# Fitting a minibinder to a core-binding domain

How can a small helical protein cover a greasy patch and also satisfy the charges around it? That is the problem posed by this core-binding (CB) domain-containing protein from Planctomycetia.

Target sequence: MLAESPVHHSSVSDQLDLEILLGMYLQLLRRKGHKRTTLRHRSEQIMIFIHWAAGHSVTGSDQIDAVTLADFRTHLGNKTDRAGYRWNPTMQRRTLNCVSNWLSWMLQDEWLPGTATDALKALR

Starting binder: LRSELFALFFAFIAAAAESSDDSEEAEDEASFLFKLFSYLMEKYGDNSPFVLRLLLKFIRRIFSDDN

Predicted structure:
């Protein structure tokens, strides 16, 4: 028998700040050969979520749930640029896709618990 | 156990730099690894085995991922 503790949390995500998790994700993409300009665009898109989430007191990986992500999708649908024009749907979809890919990576590499799978569906 | 964690971390930094073919990317990676280590030590430094587990989990992905 391998030495196991009485409490097993192998699928429990560690409570890490979202900005740190973004940095981790970008390093892995860099190792996969993604170009610097692509990484910068991905970072900018995901930072839209991170900044918005921080304004709603969501800063850690353990705080992401389906309600938060559905509210973010609604936020993007109502978002305007500095000139007051509505974000076009293509920009909204790009941001949602970037955030979704990042969260999927966190699930795959167990930085989020498997129970967060339902939360990702809110971004579809 | 903290001093051993620092030594292990610096060994990982050196290994990551040697495994990279692009010096600019190696510098960016090292900079982030220092940021990550500093963050973990500030937040979880009293629990060195936990910090080590997190570092190894992430660093294993960096070295094992050939894509």
């Amino acid at each position: 028998m391998l030495a196991e503790s009485p409490v097993h949390h192998s699928s429990v995500s560690d409570q890490l700040d979202l900005e740190i998790l973004l940095g981790m994700y970008l390093q892995l993409l860099r190792r996969k050969g993604h170009k610097r300009t692509t990484l910068r665009h991905r970072s900018e898109q995901i930072m839209i979520f991170i900044h918005w989430a921080a304004g709603h007191s969501v800063t850690g990986s353990d705080q992401i749930d389906a309600v938060t992500l559905a509210d973010f999708r609604t936020h993007l649908g109502n978002k305007t640029d500095r000139a007051g024009y509505r974000w076009n749907p293509t920009m909204q979809r790009r941001t949602l896709n970037c955030v979704s890919n990042w969260l999927s990576w966190m699930l795959q590499d167990e930085w989020l618990p498997g129970t967060a799978t339902d939360a990702l569906k809110a971004l579809r | 156990l903290r001093s051993e964690l620092f030594a292990l971390f610096f060994a990982f930094i050196a290994a990551a730099a040697e495994s990279s073919d692009d010096s600019e990317e190696a510098e960016d990676e090292a900079s982030f690894l220092f940021k990550l280590f500093s963050y973990l030590m500030e937040k979880y430094g009293d629990n060195s085995p936990f910090v080590l587990r997190l570092l190894l989990k992430f660093i294993r992905r960096i070295f094992s991922d050939d894509n």

On the target, I20, M24, L28 and W111 offer nonpolar surface, with basic R30, R31, K32 and R36 on one side and acidic D14, D17, D109 and E110 nearby. All structures and changes in binding here are computed, and none is measured. Each step edits the reference, the best design so far, which is initially the 67-residue starting binder.

## D to E at position 28, Y to D at 39, N to Q at 67

In the binder's second helix, D28 grazes target Q27, while Y39 hydrogen-bonds to target D17 and packs against it and I20. The terminal N67 rests on target K32. How does this trio fare?

Computed binding goes down sharply. The pose shifts, and although binder E28 pairs with target R30 and R36, Q67 loses contact and D39 keeps only target I20. Replacing hydrogen bonds to D17 with a like charge is a plausible cost.

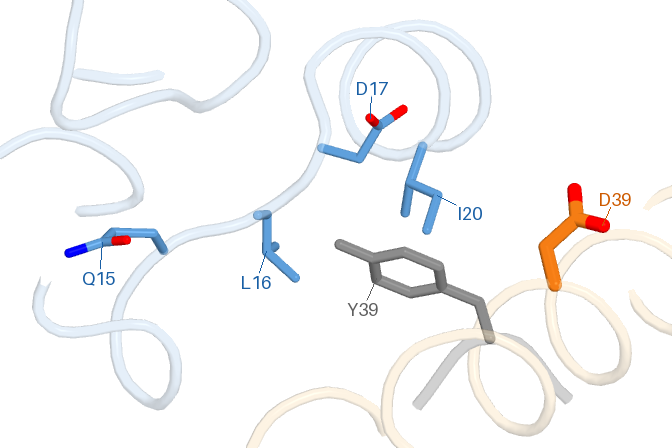
Y to D at position 39 near target D17 and I20, with the old side chain gray, the new one orange and target residues blue. Throughout, dashed lines are the polar contacts of just the one model drawn; the text follows the consensus of the predictions, so the two can differ.

## S to V at position 20, D to S at 21, I to L at 62

Binder loop residues S20 and D21 have no steady contacts, and I62, in the third helix, leans on target R31. Do such modest edits matter?

They are expected to help, and this becomes the reference. Binder L62 reaches target Q27, L28 and R31, V20 brushes R31, and S21 stays free. Leucine's branching may fit better, though its share is not isolated.

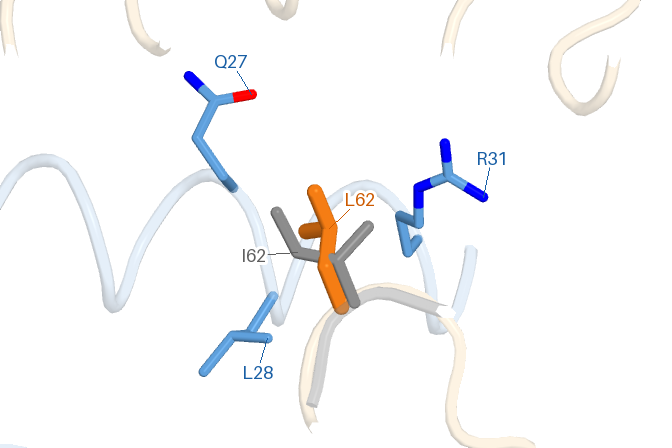
I to L at position 62, with target Q27, L28 and R31.

## E to A at position 29, F to Y at 32, F to M at 58

Binder E29 forms a salt bridge with target R31. F32 covers target G23, M24 and Q27, and F58 covers M24 and L28. What follows?

The result is computed to be very unfavorable. No reliable pose emerges, so the cause is uncertain, but a charge pair and two packing rings change together.

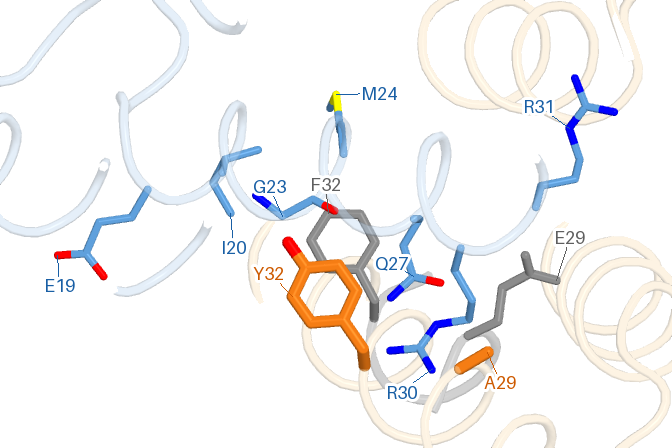
F to Y at position 32 and E to A at 29, near target M24, Q27 and R31.

## A to W at position 16, E to D at 29, R to N at 61

The backbone of binder A16, in the first helix, hydrogen-bonds to target R31, which E29 also holds. Binder R61 pairs with target D109. Which way does binding move?

Computed binding falls steeply. Binder D29 keeps the salt bridge and N61 hydrogen-bonds to target D109, but W16 and S19 both release R31. The bulky tryptophan may disrupt that cluster.

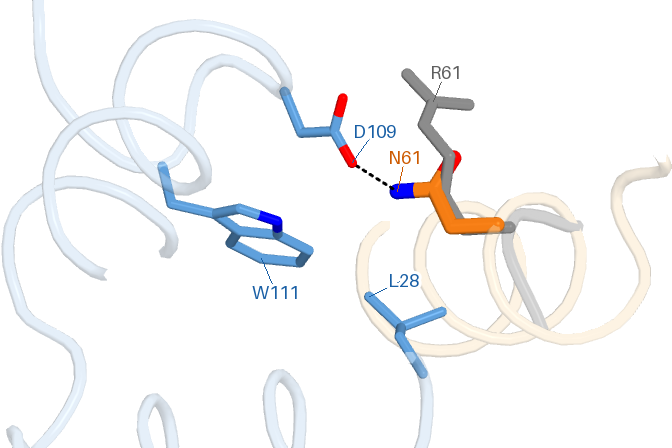
R to N at position 61, with target L28, D109 and W111.

## E to D at position 25, F to V at 50, R to L at 61, D to E at 66

Binder E25 lies against target R30, F50 against S11, and R61 against D109, while D66 grazes target K32. What is the net effect?

Computed binding holds about level, so the reference stays. Binder V50 and E66 make no steady contact, D25 pairs with target R30 and R36, and L61 packs on L28, D109 and W111. These gains may offset the lost salt bridges, including binder K43's with target D17.

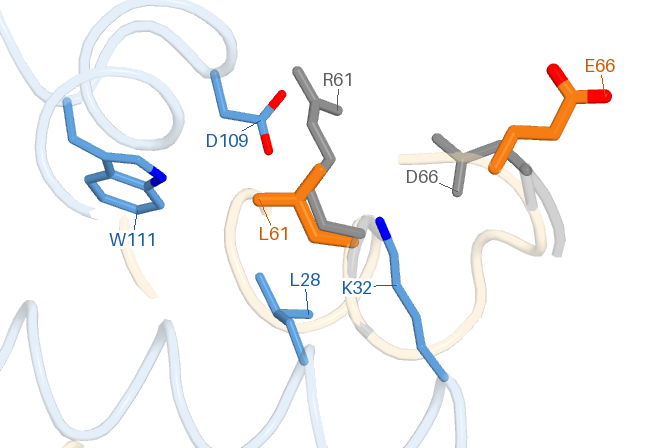
R to L at position 61 and D to E at 66, with target L28, K32, D109 and W111.

## A to Y at position 16, F to S at 32, K to V at 57, L to S at 62

Binder A16 holds target R31, F32 and L62 pack along that same target helix, and K57 hydrogen-bonds to the backbone of target D109 and E110. How do the replacements compare?

They are expected to hurt badly, and no dependable pose is found. The two serines probably leave too little nonpolar surface.

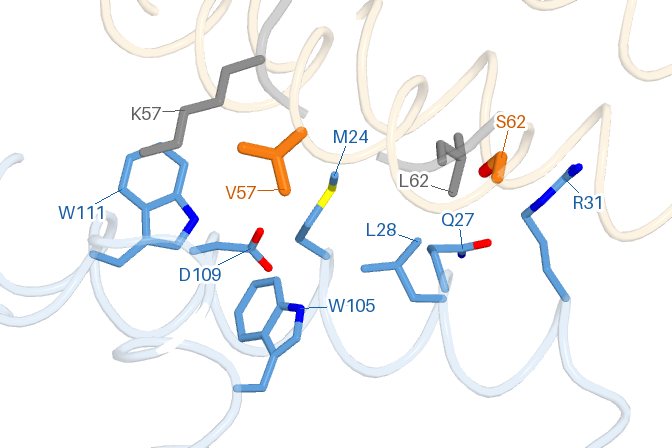
K to V at position 57 and L to S at 62, near target L28, R31, D109 and W111.

## E to K at position 29, Y to R at 44, N to K at 67

Binder E29 pairs with target R31, Y44 skims Q15 and L16, and N67 skims K32. What does added positive charge do?

It is computed to be strongly unfavorable. Binder K67 packs on target K32 and R44 finds no partner. K29 sits near target R31, where repulsion could explain the shifted pose.

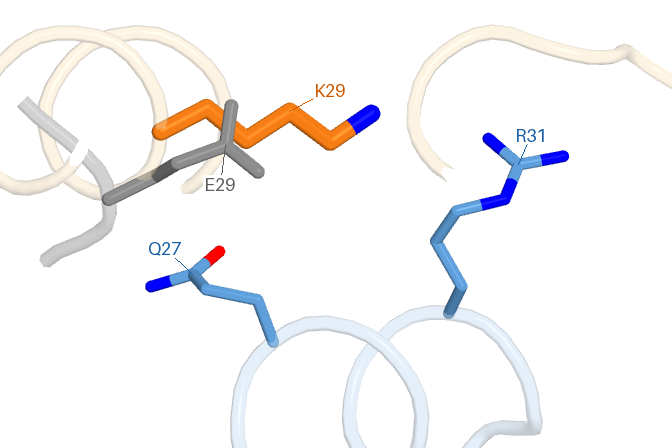
E to K at position 29, with target Q27 and R31.

## A to R at position 16, E to S at 29, Y to M at 39, F to H at 58

Binder A16 and E29 hold target R31, Y39 bonds to D17, and F58 covers M24 and L28. What happens to binding?

Computed binding drops a long way, and the pose moves. Binder H58 adds a hydrogen bond to target Q27, but M39 loses D17. Target R31 exchanges an acidic partner for a nearby arginine, which probably repels it.

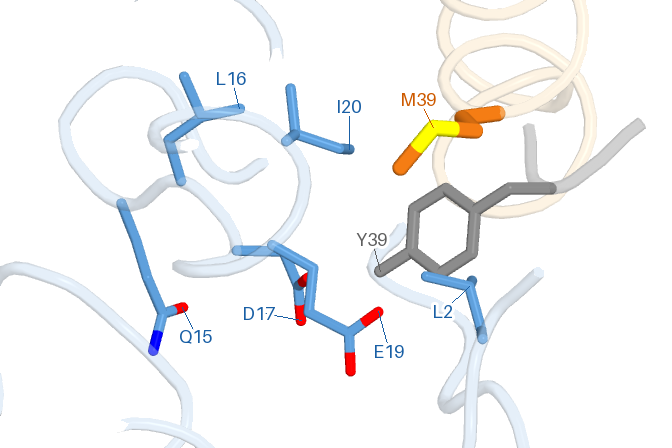
Y to M at position 39, near target D17 and I20.

## V to F at position 20, K to F at 35, K to L at 43

Binder V20 brushes target R31, and K35 brushes I20. K43 bonds to the target's Q15 backbone and pairs with D17. How do larger or greasier side chains fare?

The edits are expected to hurt greatly. Both phenylalanines gain packing, on target R30 and R31 and on I20, but binder L43 loses contact. Packing apparently cannot replace the lysine's polar links.

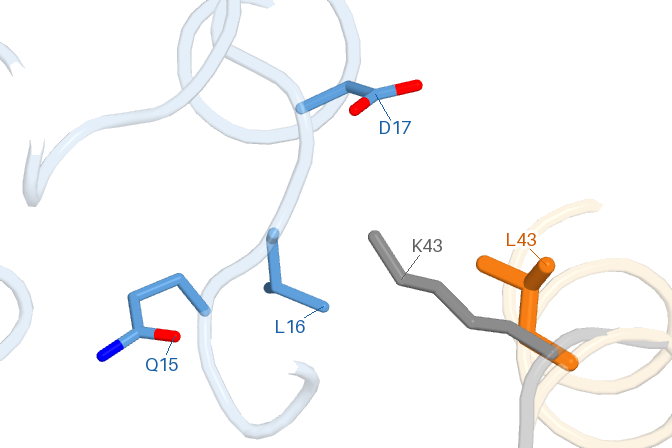
K to L at position 43, with target Q15, L16 and D17.

## E to L at position 25, F to L at 63, D to A at 65, D to G at 66

Binder E25 packs on target R30 and F63 on R31. D65 is free, and D66 grazes target K32. What comes of removing three acids and a ring?

Computed binding goes up, and all these edits enter the reference. Binder L25 keeps target R30, A65 packs on K32, and L63 and G66 brush R31, which gains a bond to binder L62's backbone. None of those acids formed a salt bridge, so they were probably cheap to lose.

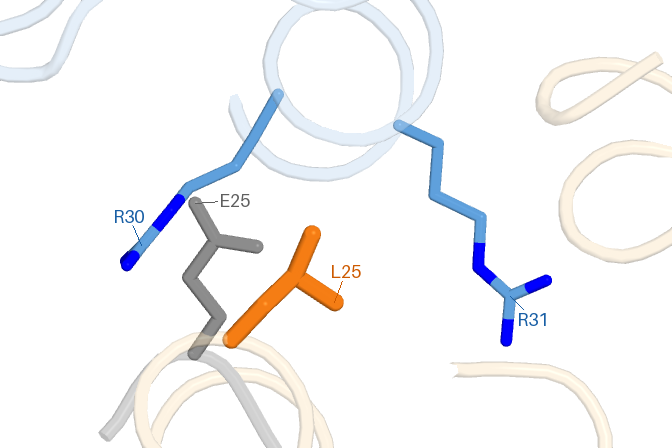
E to L at position 25, with target R30 and R31.

## F to R at position 6, E to H at 29, F to R at 50

Binder F6 has no steady target contact, E29 pairs with target R31, and F50 grazes D14. What is the balance?

It is computed to be heavily unfavorable. Binder R6 stays free, R50 bonds to the target backbone at D14 and E110, and H29 bonds to Q27. Yet target R31 loses its salt bridge and its bonds to binder A16 and S19, probably the larger effect.

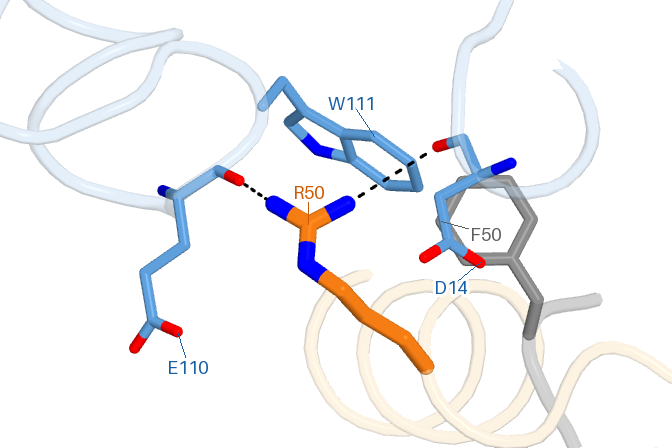
F to R at position 50 near target D14 and E110, with the old binder laid onto the new pose.

## D to E at position 28, E to L at 29, L to F at 54

Binder D28 now pairs with target R30 and R36, E29 pairs with R31, and L54 skims L16 and W111. Where does this combination land?

Computed binding goes down. Binder E28 keeps both salt bridges and F54 packs on target L16, M24 and W111, but L29 only brushes R31. The lost charge pair may outweigh the added packing.

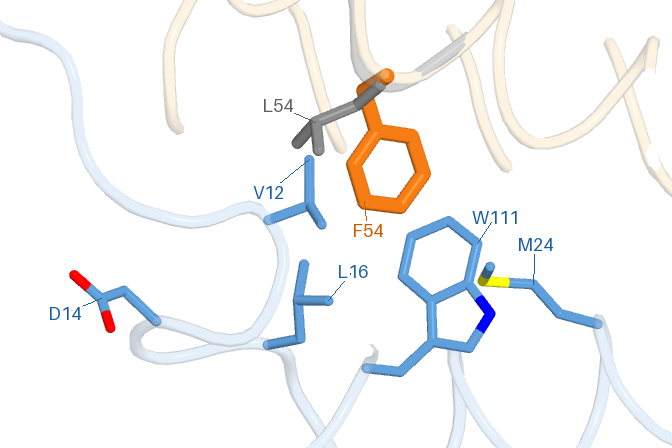
L to F at position 54, near target L16, M24 and W111.

## D to E at position 28, Y to F at 44, F to K at 50

Binder D28 holds target R30 and R36, Y44 bonds to the Q15 backbone, and F50 grazes D14. Does binding change?

Little change is expected, and the reference stands. Binder E28 preserves the salt bridges, F44 packs on target L16, and K50 is free. Either acid seems to serve at position 28.

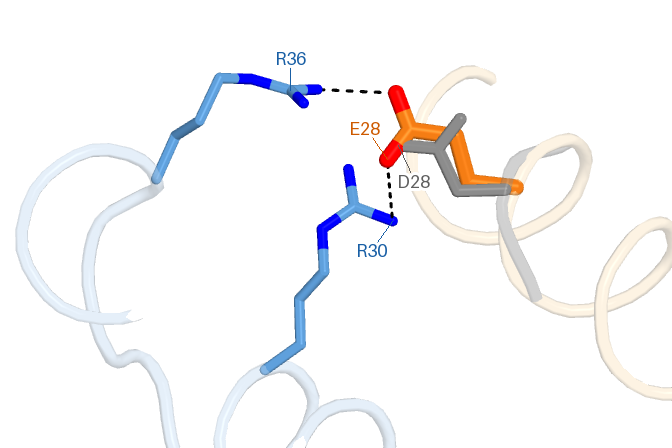
D to E at position 28, with target R30 and R36.

## L to E at position 25, L to H at 40, R to Q at 61

Binder L25 rests on target R30, L40 skims L16, and R61 pairs with D109. How do these polar replacements fare?

They are expected to hurt severely, leaving no trustworthy pose. Earlier designs tolerate binder E25 and the loss of R61, so suspicion falls on H40, which might disturb the binder's own packing.

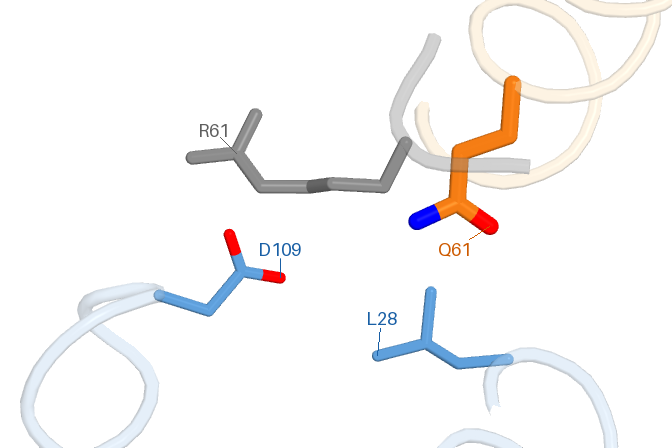
R to Q at position 61, with target L28 and D109.

## E to R at position 24, F to Y at 32, F to H at 58

Binder E24 pairs with target R36. F32 and F58 flank target M24, with F58 also on L28 and W111. What do a charge reversal and different rings bring?

Computed binding goes far down. Binder R24 has no partner, Y32 loses target M24, and H58 loses W111. More polar rings may suit this greasy patch poorly.

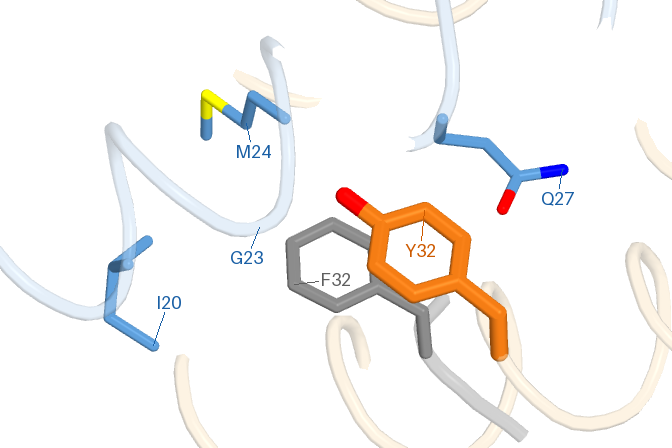
F to Y at position 32, near target G23, M24 and Q27.

## E to Y at position 24, K to H at 43, L to K at 54

Binder E24 holds target R36, K43 bonds to the Q15 backbone, and L54 skims L16 and W111. What results?

The set is computed to be highly unfavorable. Binder K54 bonds to the target backbone at D109 and E110, but Y24 and H43 lose contact. The pose shifts, perhaps because links at both ends of the second helix are gone.

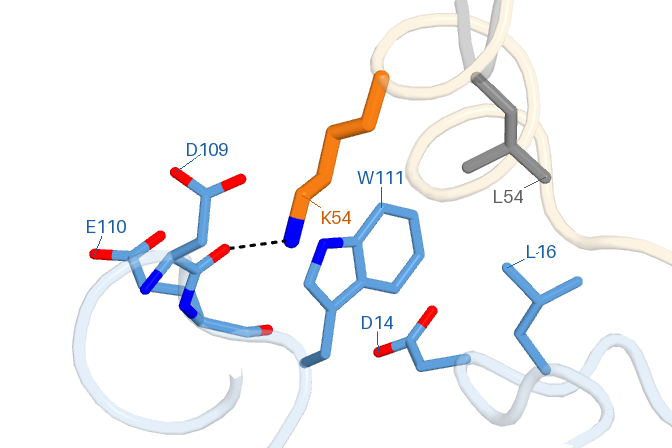
L to K at position 54, near target D109, E110 and W111.

## E to D at position 24, L to Q at 36, L to I at 54, L to Y at 62

Binder E24 pairs with target R36, L36 grazes I20, L54 grazes L16 and W111, and L62 fits against Q27, L28 and R31. How does binding respond?

Computed binding plunges, and no pose is convincing. Tyrosine may be too large at 62, or glutamine too polar at 36, but no contacts are available to decide.

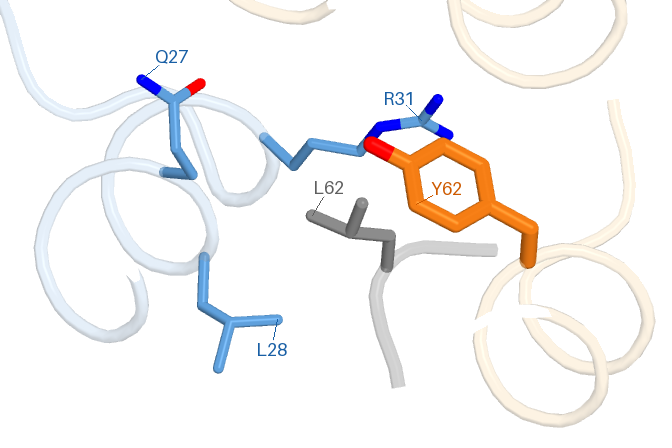
L to Y at position 62 near target Q27, L28 and R31, with the variant laid onto the earlier design's pose.

## F to I at position 32, Y to F at 39, L to Y at 63, A to I at 65

Binder F32 covers target G23, M24 and Q27, and Y39 bonds to D17. L63 brushes target R31, and A65 touches K32. What should we expect?

These edits are expected to hurt a great deal. Binder I65 packs more widely and Y63 still brushes target R31, but I32 loses Q27. F39, lacking a hydroxyl, loses its bonds to target D17, a likely part of the cost.

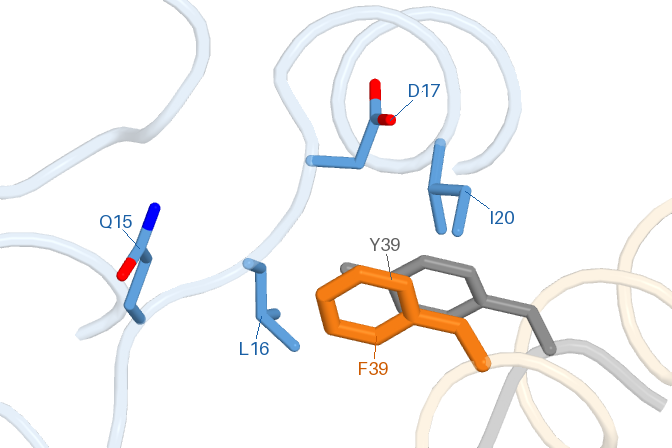
Y to F at position 39, near target L16, D17 and I20.

## E to I at position 24, L to F at 63, G to S at 66

Binder E24 pairs with target R36, while L63 and G66 lightly touch R31. Which way does this go?

The change is computed to be unfavorable. All three new residues contact target R31, but binder A16 and S19 release it, and the E24 salt bridge disappears. The new contacts seem a poor exchange.

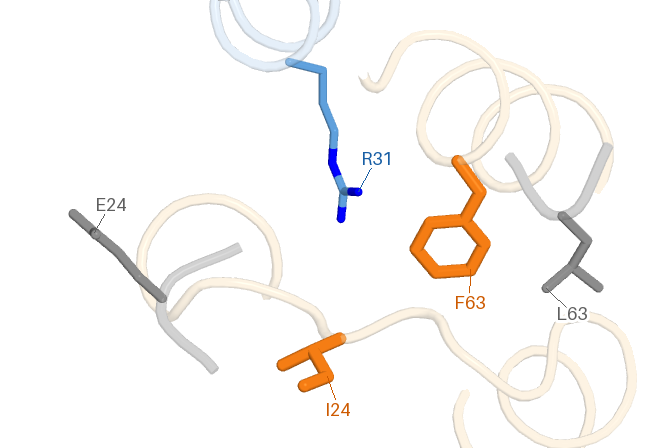
E to I at position 24 and L to F at 63 near target R31, with the old binder laid onto the new pose.

## What this target wants

The best design carries V20, S21, L25, L62, L63, A65 and G66. It has a confidently modelled interface and is predicted to bind better than the start.

Best binder: LRSELFALFFAFIAAAAESVSDSELAEDEASFLFKLFSYLMEKYGDNSPFVLRLLLKFIRRLLSAGN

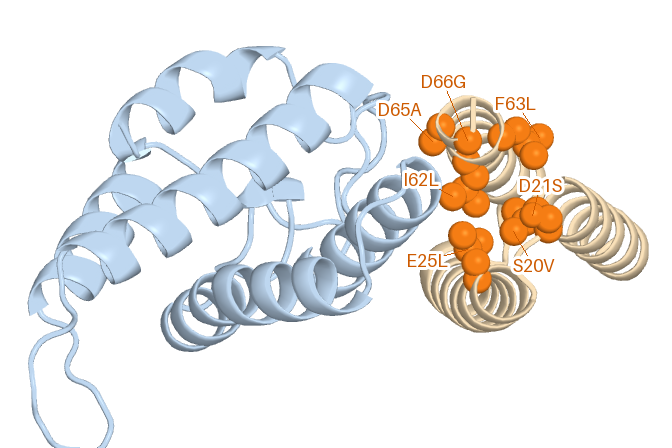
The whole complex, with the target pale blue, the binder pale orange and side chains that differ from the start as orange spheres.

Because edits come in groups, each preference is an inference. The predictions favor a nonpolar center, with binder F32, F58 and L62 against the target helix bearing M24, Q27 and L28. They favor acids at binder positions 24, 28 and 29, facing target R30, R31 and R36, with a small A16 and S19 also holding R31. Along the other edges, binder Y39, K43 and K57 supply hydrogen bonds to target D17 and to the backbone at Q15, D109 and E110.

Binder positions 25, 44 and 50 look more forgiving, and 61 accepts leucine as well as arginine in one combination. The predictions argue against positive charge near target R31, bulk at binder position 16, polar replacements in the center, and trading established salt bridges or hydrogen bonds at 24, 29, 39 and 43 for extra packing.